Scientist: The target is prefoldin subunit beta from Archaea, with this sequence: MATMDKRQQFSGMVQEHQAITQQIAALQGQLSELEATVDYVKSQPEDRAIYRNAGAVLVEVDDRASLQNDLKSTIERVSLALERYVTRENEIKSAYETLAKELEGSK

The starting nanobody, numbered sequentially along its chain, is: EVQLVESGGGVVQPGGSLRLSCVASRITFSLQLMAWYRQTPGNQRDWLATITRSGTTKYADSVKGRFTVSRDNAKNTVYLQMNSLRPEDTALYYCRDLVRNYWGQGTLVTVSS

Modelled complex:
């Protein structure tokens, strides 16, 4: 702690911030795909067969309401994950901006 | 063309309260993860609070206990209740859709005696 210089702390924070930003973008993309899937399922005629991946095969969905509930549950879990990364991003951004100002001021 | 429109800003005395609204219109998707930010001149937008569709919330330390975020999913609306306002809360307040990265145009809150 006191033995690690501020430049090493700063570099570590920048690296963590970059990793978090990448994960946020990935989760945002995943949510967009899930929401599009919910919309596609909703827009299909009631008598249209719908299939889901089950490993190497496609399996017909026999209960659209159950599929929709599973998708919405997944969206909720991924949204909670995204929220945690955004919170961490905001914490790190504040901290490393403070440290960056200290490094510039100490010339 | 999705629009997020904030409203409810105004001038209030220190210690006062305001309730902000953010209405999403022209959307074809559900609002999954919404947040409030604020900005003072010359600074980046600061995160304040986040709310999920199910109502789970998180707050920045600077506003925890004073601000409360809530939502009405039937109206596609998110609210920010701001209590015990201080002069340093003076800012332009934005809502944001964190999934699709849409921003509103902001509503101005001025806290002054």
């Amino acid at each position: 702690m006191a033995t690690m210089d501020k430049r090493q702390q700063f570099s570590g924070m920048v690296q963590e911030h970059q990793a978090i930003t990448q994960q946020i973008a990935a989760l945002q993309g995943q949510l967009s795909e899930l929401e599009a899937t919910v919309d596609y399922v909703k827009s299909q005629p009631e008598d249209r067969a719908i299939y889901r991946n089950a490993g190497a095969v496609l399996v017909e969905v026999d209960d659209r309401a159950s599929l929709q509930n599973d998708l919405k549950s997944t969206i909720e879990r991924v949204s909670l994950a995204l929220e945690r990364y955004v919170t961490r991003e905001n914490e790190i951004k504040s901290a490393y901006e403070t440290l960056a100002k200290e490094l510039e001021g100490s010339k | 063309e999705v629009q997020l429109v904030e409203s409810g800003g105004g001038v209030v005395q220190p210690g006062g309260s305001l309730r902000l609204s953010c209405v999403a219109s022209r959307i074809t998707f559900s609002l999954q993860l919404m947040a409030w930010y604020r900005q003072t001149p010359g600074n980046q937008r600061d995160w304040l609070a986040t709310i999920t569709r199910s109502g789970t919330t998180k707050y920045a330390d600077s506003v925890k206990g004073r601000f409360t975020v809530s939502r009405d999913n039937a109206k596609n609306t998110v609210y920010l209740q701001m209590n015990s306002l201080r002069p340093e809360d003076t800012a332009l307040y934005y809502c944001r859709d964190l999934v699709r990265n849409y921003w509103g145009q902001g509503t101005l809150v001025t806290v002054s005696s």

Colleague: All the structures and binding outcomes here are computed by a model, and none is measured.

Scientist: What do S30Y and Q32Y do together in the binder's CDR1?

Colleague: They are predicted to improve binding. Gln32 hydrogen-bonds to the target's Glu35 and touches Ile75, while Tyr32 gives up that bond and lies against Ile75 and Glu76. Ser30 only grazes Glu35, and Tyr30 makes no steady contact. The binder's Thr52 and Asn101 also gain contacts with the target's Leu80 and Gln28, respectively. A broad ring may suit this helical surface, though neither edit can be credited alone. This variant becomes the parent.

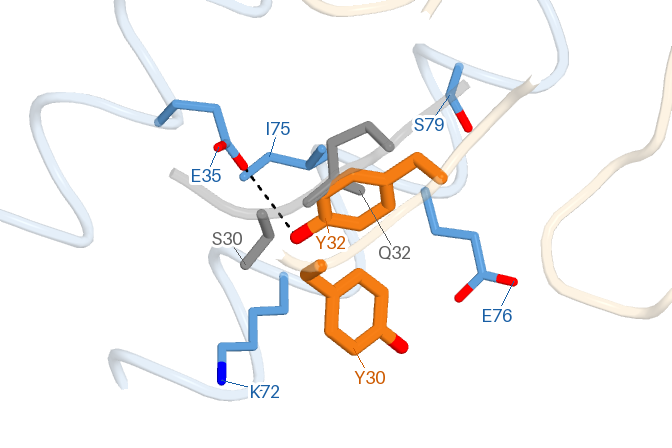
S30Y and Q32Y are shown near Glu35, Lys72, Ile75 and Glu76, with old side chains gray, new ones orange and target residues blue. Only one of the repeated predictions is pictured each time, with dashes for its possible hydrogen bonds; some don't hold up in repeat predictions, and the text doesn't count them.

Scientist: How about L98G with N101Q in CDR3?

Colleague: Predicted binding is far weaker. In the parent, Leu98 rests against the target's Val86 and hydrogen-bonds through its backbone to Gln28, which the binder's Asn101 also touches. The variant cannot be placed reliably on the target. Glycine removes a hydrophobic side chain and may loosen the loop, but the longer Gln101 could contribute too.

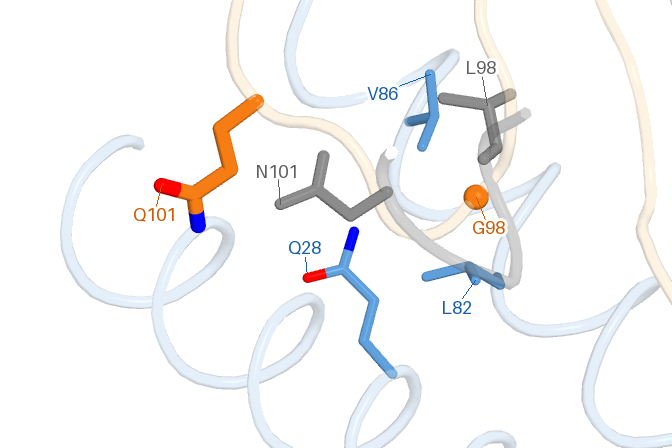
L98G and N101Q are shown with the target's Gln28, Leu82 and Val86.

Scientist: And V99I with R100H, in the same loop?

Colleague: That pair is predicted to impair binding severely. Val99 leans on the target's Leu31, and Arg100 forms a salt bridge with Glu35. In the variant the binder shifts: Ile99 meets the target's Gln28, Leu82 and Glu83, while His100 touches Leu31 and hydrogen-bonds to Glu35. The binder's Tyr32 leaves Ile75 and Glu76. A mostly neutral histidine may be a poor substitute for arginine's charge, although the edits are not separated.

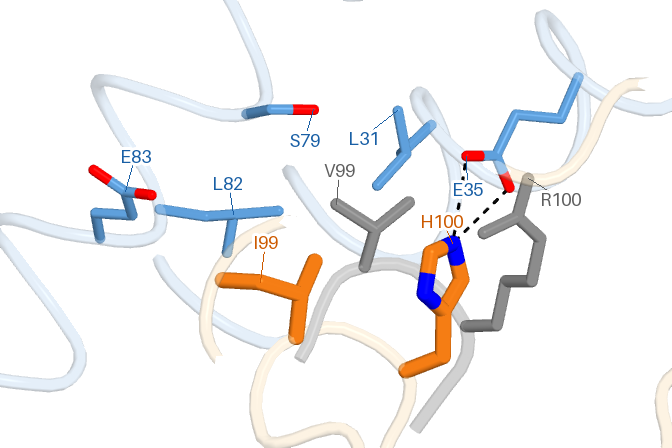
V99I and R100H appear beside the target's Leu31, Glu35, Leu82 and Glu83.

Scientist: What happens with L33V in CDR1?

Colleague: Predicted binding is weaker. Leu33 fits against the target's Leu82 and Glu83, whereas Val33 touches Ser79 and Glu83 and misses Leu82. The binder's Lys58 also loses the target's Thr87, and Asn101 loses Gln28. Valine is still hydrophobic, but it is probably too short to preserve the leucine-to-leucine contact.

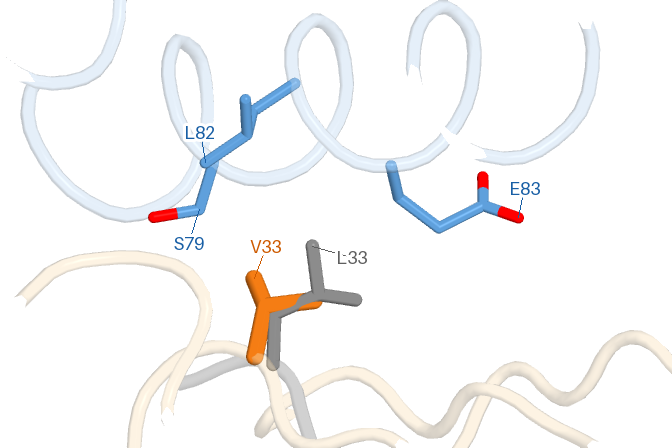
L33V is shown with the target's Ser79, Leu82 and Glu83.

Scientist: Suppose we add charges, with Y32E in CDR1 and N101K in CDR3?

Colleague: They are predicted to impair binding, and the nanobody adopts a different pose. Position 32 leaves the target's Ile75 and Glu76; as glutamate, it hydrogen-bonds to Gln28, touches Val86 and sits near the like-charged Glu89. The binder's position 101 trades the target's Gln28 for a salt bridge with Glu76. That bridge apparently cannot offset the lost ring contacts and possible repulsion. The parent stays.

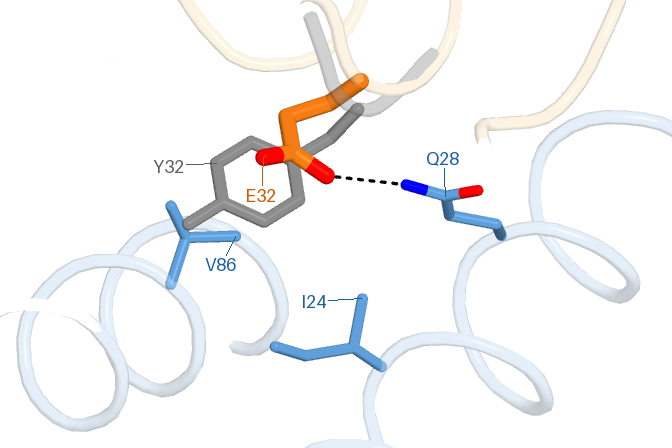
Y32E is shown with the target's Ile24, Gln28 and Val86, with the old binder laid onto the new pose.

Scientist: What about V99P alone in CDR3?

Colleague: The predicted binding is much weaker. Pro99 touches the target's Leu31 just as Val99 does, and the only apparent loss is between the binder's Tyr32 and the target's Glu76. The contacts don't explain so large a drop. Proline restricts the backbone and lacks an amide hydrogen, so it might strain the loop.

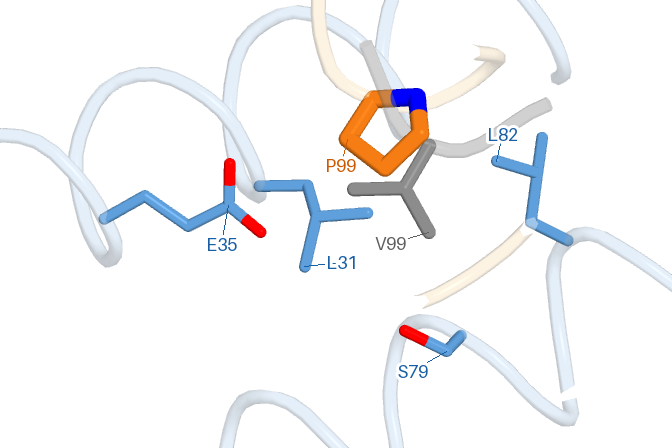
V99P is drawn with the target's Leu31, Glu35, Ser79 and Leu82.

Scientist: And its neighbor, with R100N?

Colleague: This edit is predicted to impair binding greatly. Arg100 pairs with the target's Glu35, and with asparagine there the model finds no convincing placement for the binder. Asparagine is short and uncharged. Taken with the histidine variant, this suggests that the site needs arginine's reach, its charge or both.

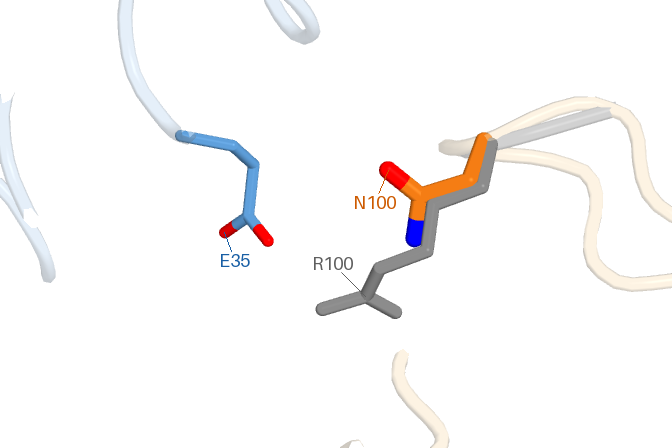
R100N is shown near the target's Glu35, with the variant laid onto the parent's pose.

Scientist: How does T50R fare in CDR2?

Colleague: It gives far weaker predicted binding. Thr50 only brushes the target's Glu83, and Arg50 forms no salt bridge there, merely grazing Thr87. The binder shifts, and its Arg26 pairs with the target's Asp39, but Tyr32 loses Ile75, Leu33 loses Leu82 and the framework's Trp47 loses Asn90. Arginine may be too long for this space, even with an acidic partner nearby.

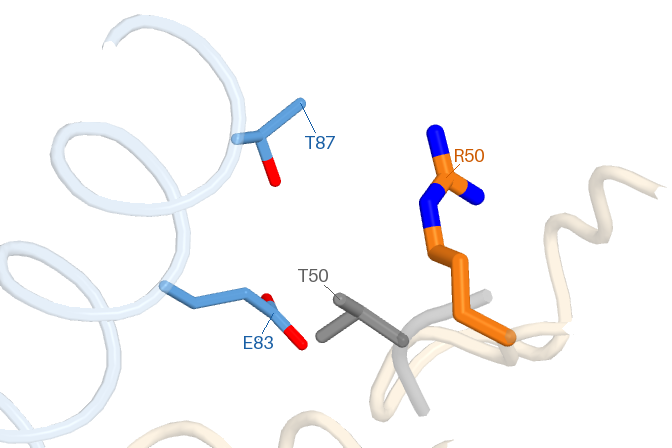
T50R appears with the target's Glu83 and Thr87.

Scientist: Back in CDR1, what does L33N do?

Colleague: It is predicted to impair binding heavily. The parent's Leu33 lies against the target's Leu82 and Glu83, while the variant has no dependable pose. Asparagine resembles leucine in outline, but its polar amide is costly to bury beside a hydrocarbon side chain. Shape alone seems insufficient here.

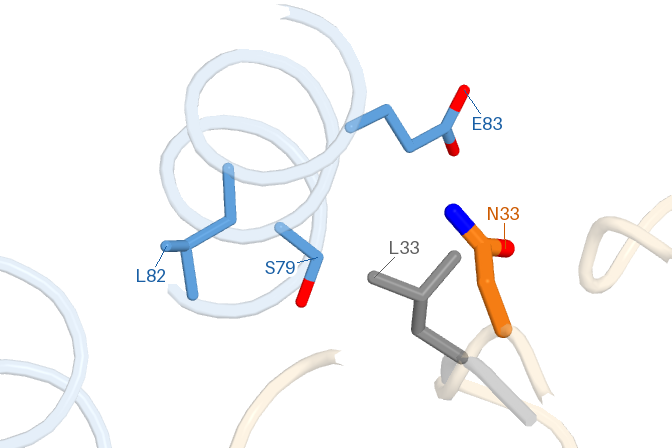
L33N is drawn beside the target's Ser79, Leu82 and Glu83.

Scientist: What if both leucines become aromatic, with L33F and L98F?

Colleague: Predicted binding becomes much weaker. Phe33 keeps the target's Leu82 and Glu83 and adds Val86, and Phe98 keeps both Val86 and the backbone bond to Gln28. Elsewhere, the binder's Tyr32 loses Glu76 and Asn101 loses Gln28. These modest changes don't account for the size of the effect. The rings may crowd the interface, but we cannot tell which matters more.

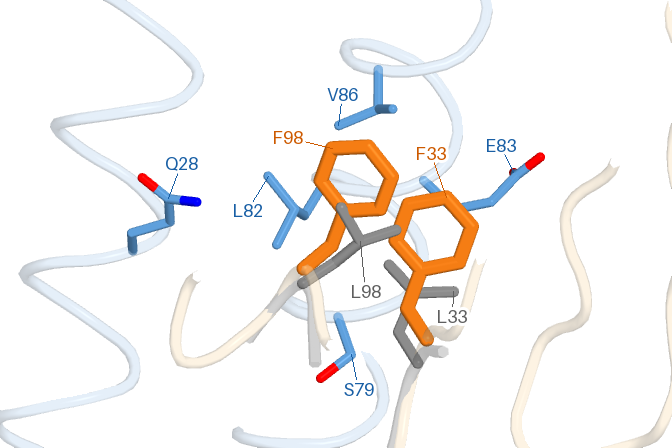
L33F and L98F are shown with the target's Gln28, Leu82, Glu83 and Val86.

Scientist: And Y32M combined with L98Y?

Colleague: Together they are predicted to impair binding sharply. Met32 retains the target's Ile75 but exchanges Glu76 for Leu31 and Glu35. Tyr98 keeps leucine's contacts with Gln28 and Val86. The binder's Phe29 gains Glu35, while its Lys58 and Asn101 lose Thr87 and Gln28. Losing the ring at 32 or adding one at 98 could each disturb the fit.

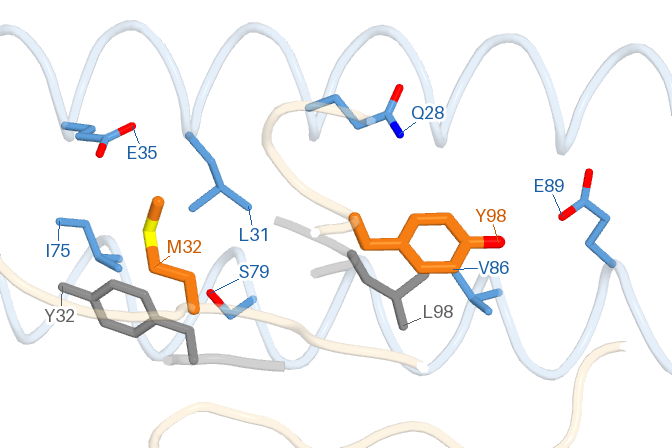
Y32M and L98Y appear with the target's Gln28, Leu31, Glu35, Ile75 and Val86.

Scientist: What does R53T do in CDR2?

Colleague: Binding is predicted to be weaker. Both arginine and threonine make only glancing contact with the target's Glu76. The binder's Arg100 gains packing against Glu35, and its Lys58 loses Thr87. The local contacts offer little explanation, though removing a positive charge may reduce attraction to this acidic face.

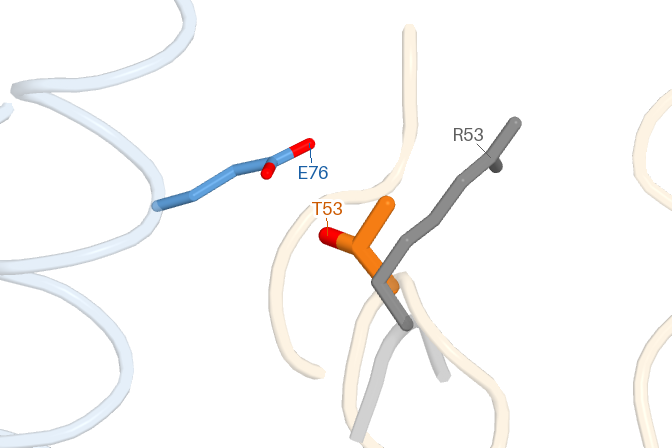
R53T is shown near the target's Glu76.

Scientist: How about Y32M with T52Y, across CDR1 and CDR2?

Colleague: The prediction is for far weaker binding. In the parent, Tyr32 covers the target's Ile75 and Glu76, and Thr52 touches Leu80. The variant's placement is too uncertain to assign contacts. A tyrosine might not fit where the small threonine sits, but Y32M is also present, so the cause remains open.

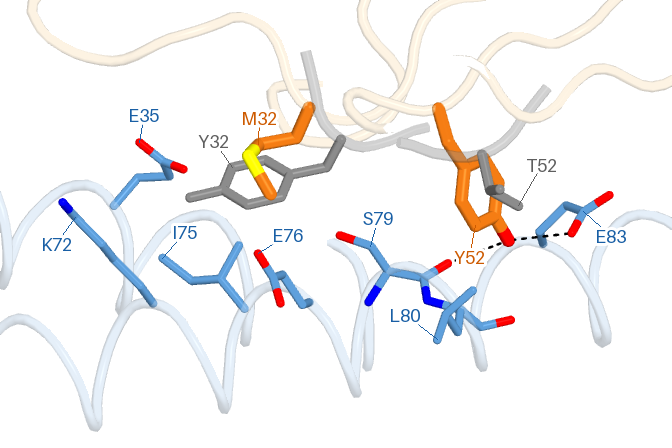
Y32M and T52Y are drawn with the target's Ile75, Glu76, Leu80 and Glu83.

Scientist: What about swapping leucine for its isomer, with L33I?

Colleague: It is predicted to impair binding strongly. Ile33 keeps the target's Glu83 but loses Leu82, and the pose shifts. The binder's Lys58 loses its salt bridge with Glu83 and its contact with Thr87, and Tyr32 loses Glu76. Like valine, isoleucine branches next to the backbone, so the position seems to need leucine's shape as well as its hydrophobicity.

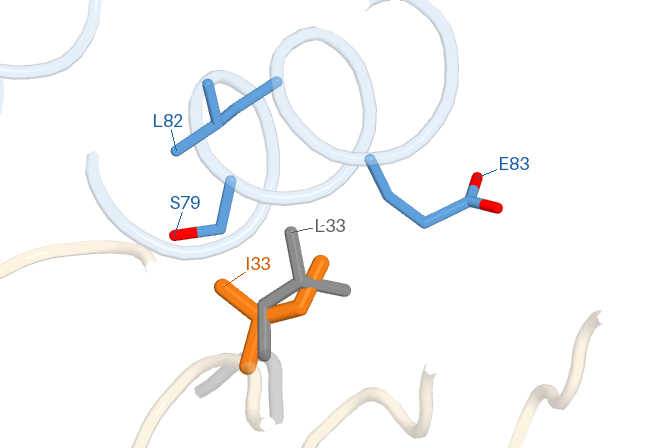
L33I is shown with the target's Ser79, Leu82 and Glu83.

Scientist: And T50H in CDR2?

Colleague: Predicted binding is stronger. Where Thr50 only skims the target's Glu83, His50 nestles against it and forms a hydrogen bond. The binder's Phe29 also gains the target's Ile75, and Tyr32 and Val99 both gain Ser79. Histidine plausibly supplies a hydrogen-bond donor at the right distance without arginine's length. This variant, which retains S30Y and Q32Y, becomes the parent.

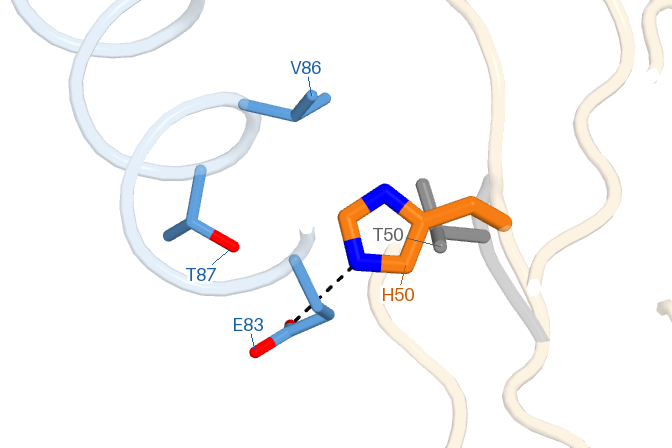
T50H appears beside the target's Glu83, Val86 and Thr87.

Scientist: On that parent, what do Y32W and L33M do?

Colleague: They are predicted to impair binding greatly. Trp32 keeps the target's Glu76 but loses Ile75 and Ser79, and Met33 keeps Glu83 but trades Leu82 for Val86. The binder's His50 and Lys58 lose their hydrogen bond and salt bridge to Glu83, and its Thr28 loses Val38. The larger ring, the longer chain or both may unseat the neighboring loops. The parent stays.

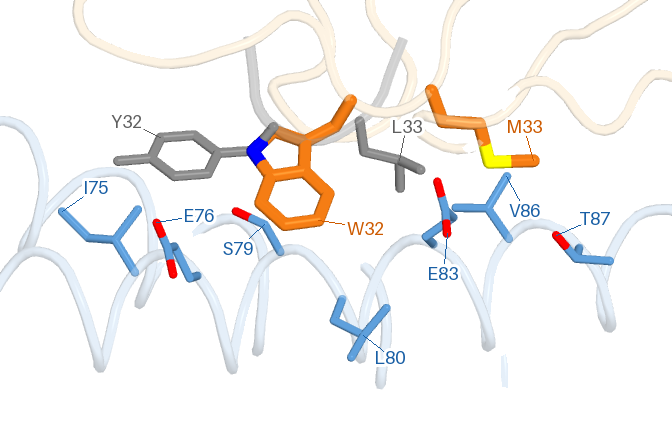
Y32W and L33M are shown with the target's Ile75, Glu76, Ser79, Glu83 and Val86.

Scientist: Which design comes out best overall?

Colleague: The one carrying S30Y, Q32Y and T50H. Its predicted binding is far stronger than the starting nanobody's, and its interface is modelled with confidence. Its sequence is: EVQLVESGGGVVQPGGSLRLSCVASRITFYLYLMAWYRQTPGNQRDWLAHITRSGTTKYADSVKGRFTVSRDNAKNTVYLQMNSLRPEDTALYYCRDLVRNYWGQGTLVTVSS

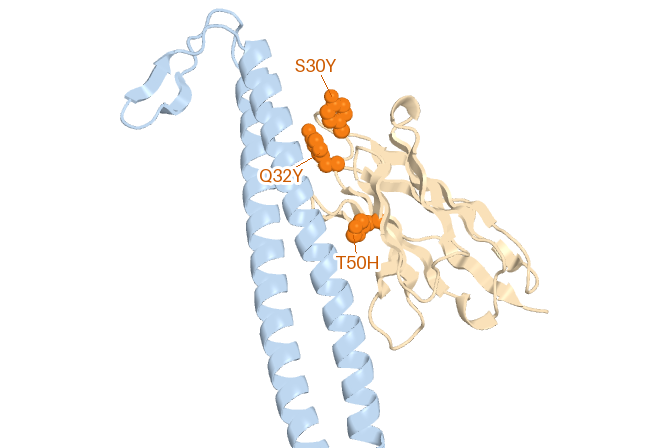
The whole final complex is shown with the target pale blue, the binder pale orange and the side chains that differ from the start as orange spheres.

Scientist: So what does this target want from a binder?

Colleague: The predictions favor closely fitted hydrophobic side chains on its helices, together with partners for its glutamates. In CDR1, that means Tyr32 across the target's Ile75, Glu76 and Ser79, and leucine at 33 against Leu82 and Glu83. In the final model, the binder's Phe29 also lies against the target's Val38, Lys72 and Ile75, and Tyr30 hydrogen-bonds to Lys72.

In CDR2, the predictions favor a compact hydrogen-bond donor, His50, at the target's Glu83, which also forms a salt bridge with the binder's Lys58. In CDR3, they favor Leu98 at the target's Val86 and Gln28, Val99 at Leu31, and the long, positive Arg100 at Glu35.

They disfavor valine, isoleucine or asparagine at binder position 33, arginine at 50, threonine at 53, proline at 99 and asparagine at 100. Replacing Tyr32 or Leu98 also looks risky, though those edits only appear in pairs. A new salt bridge or a bigger side chain is not expected to help if it displaces the contacts already in place.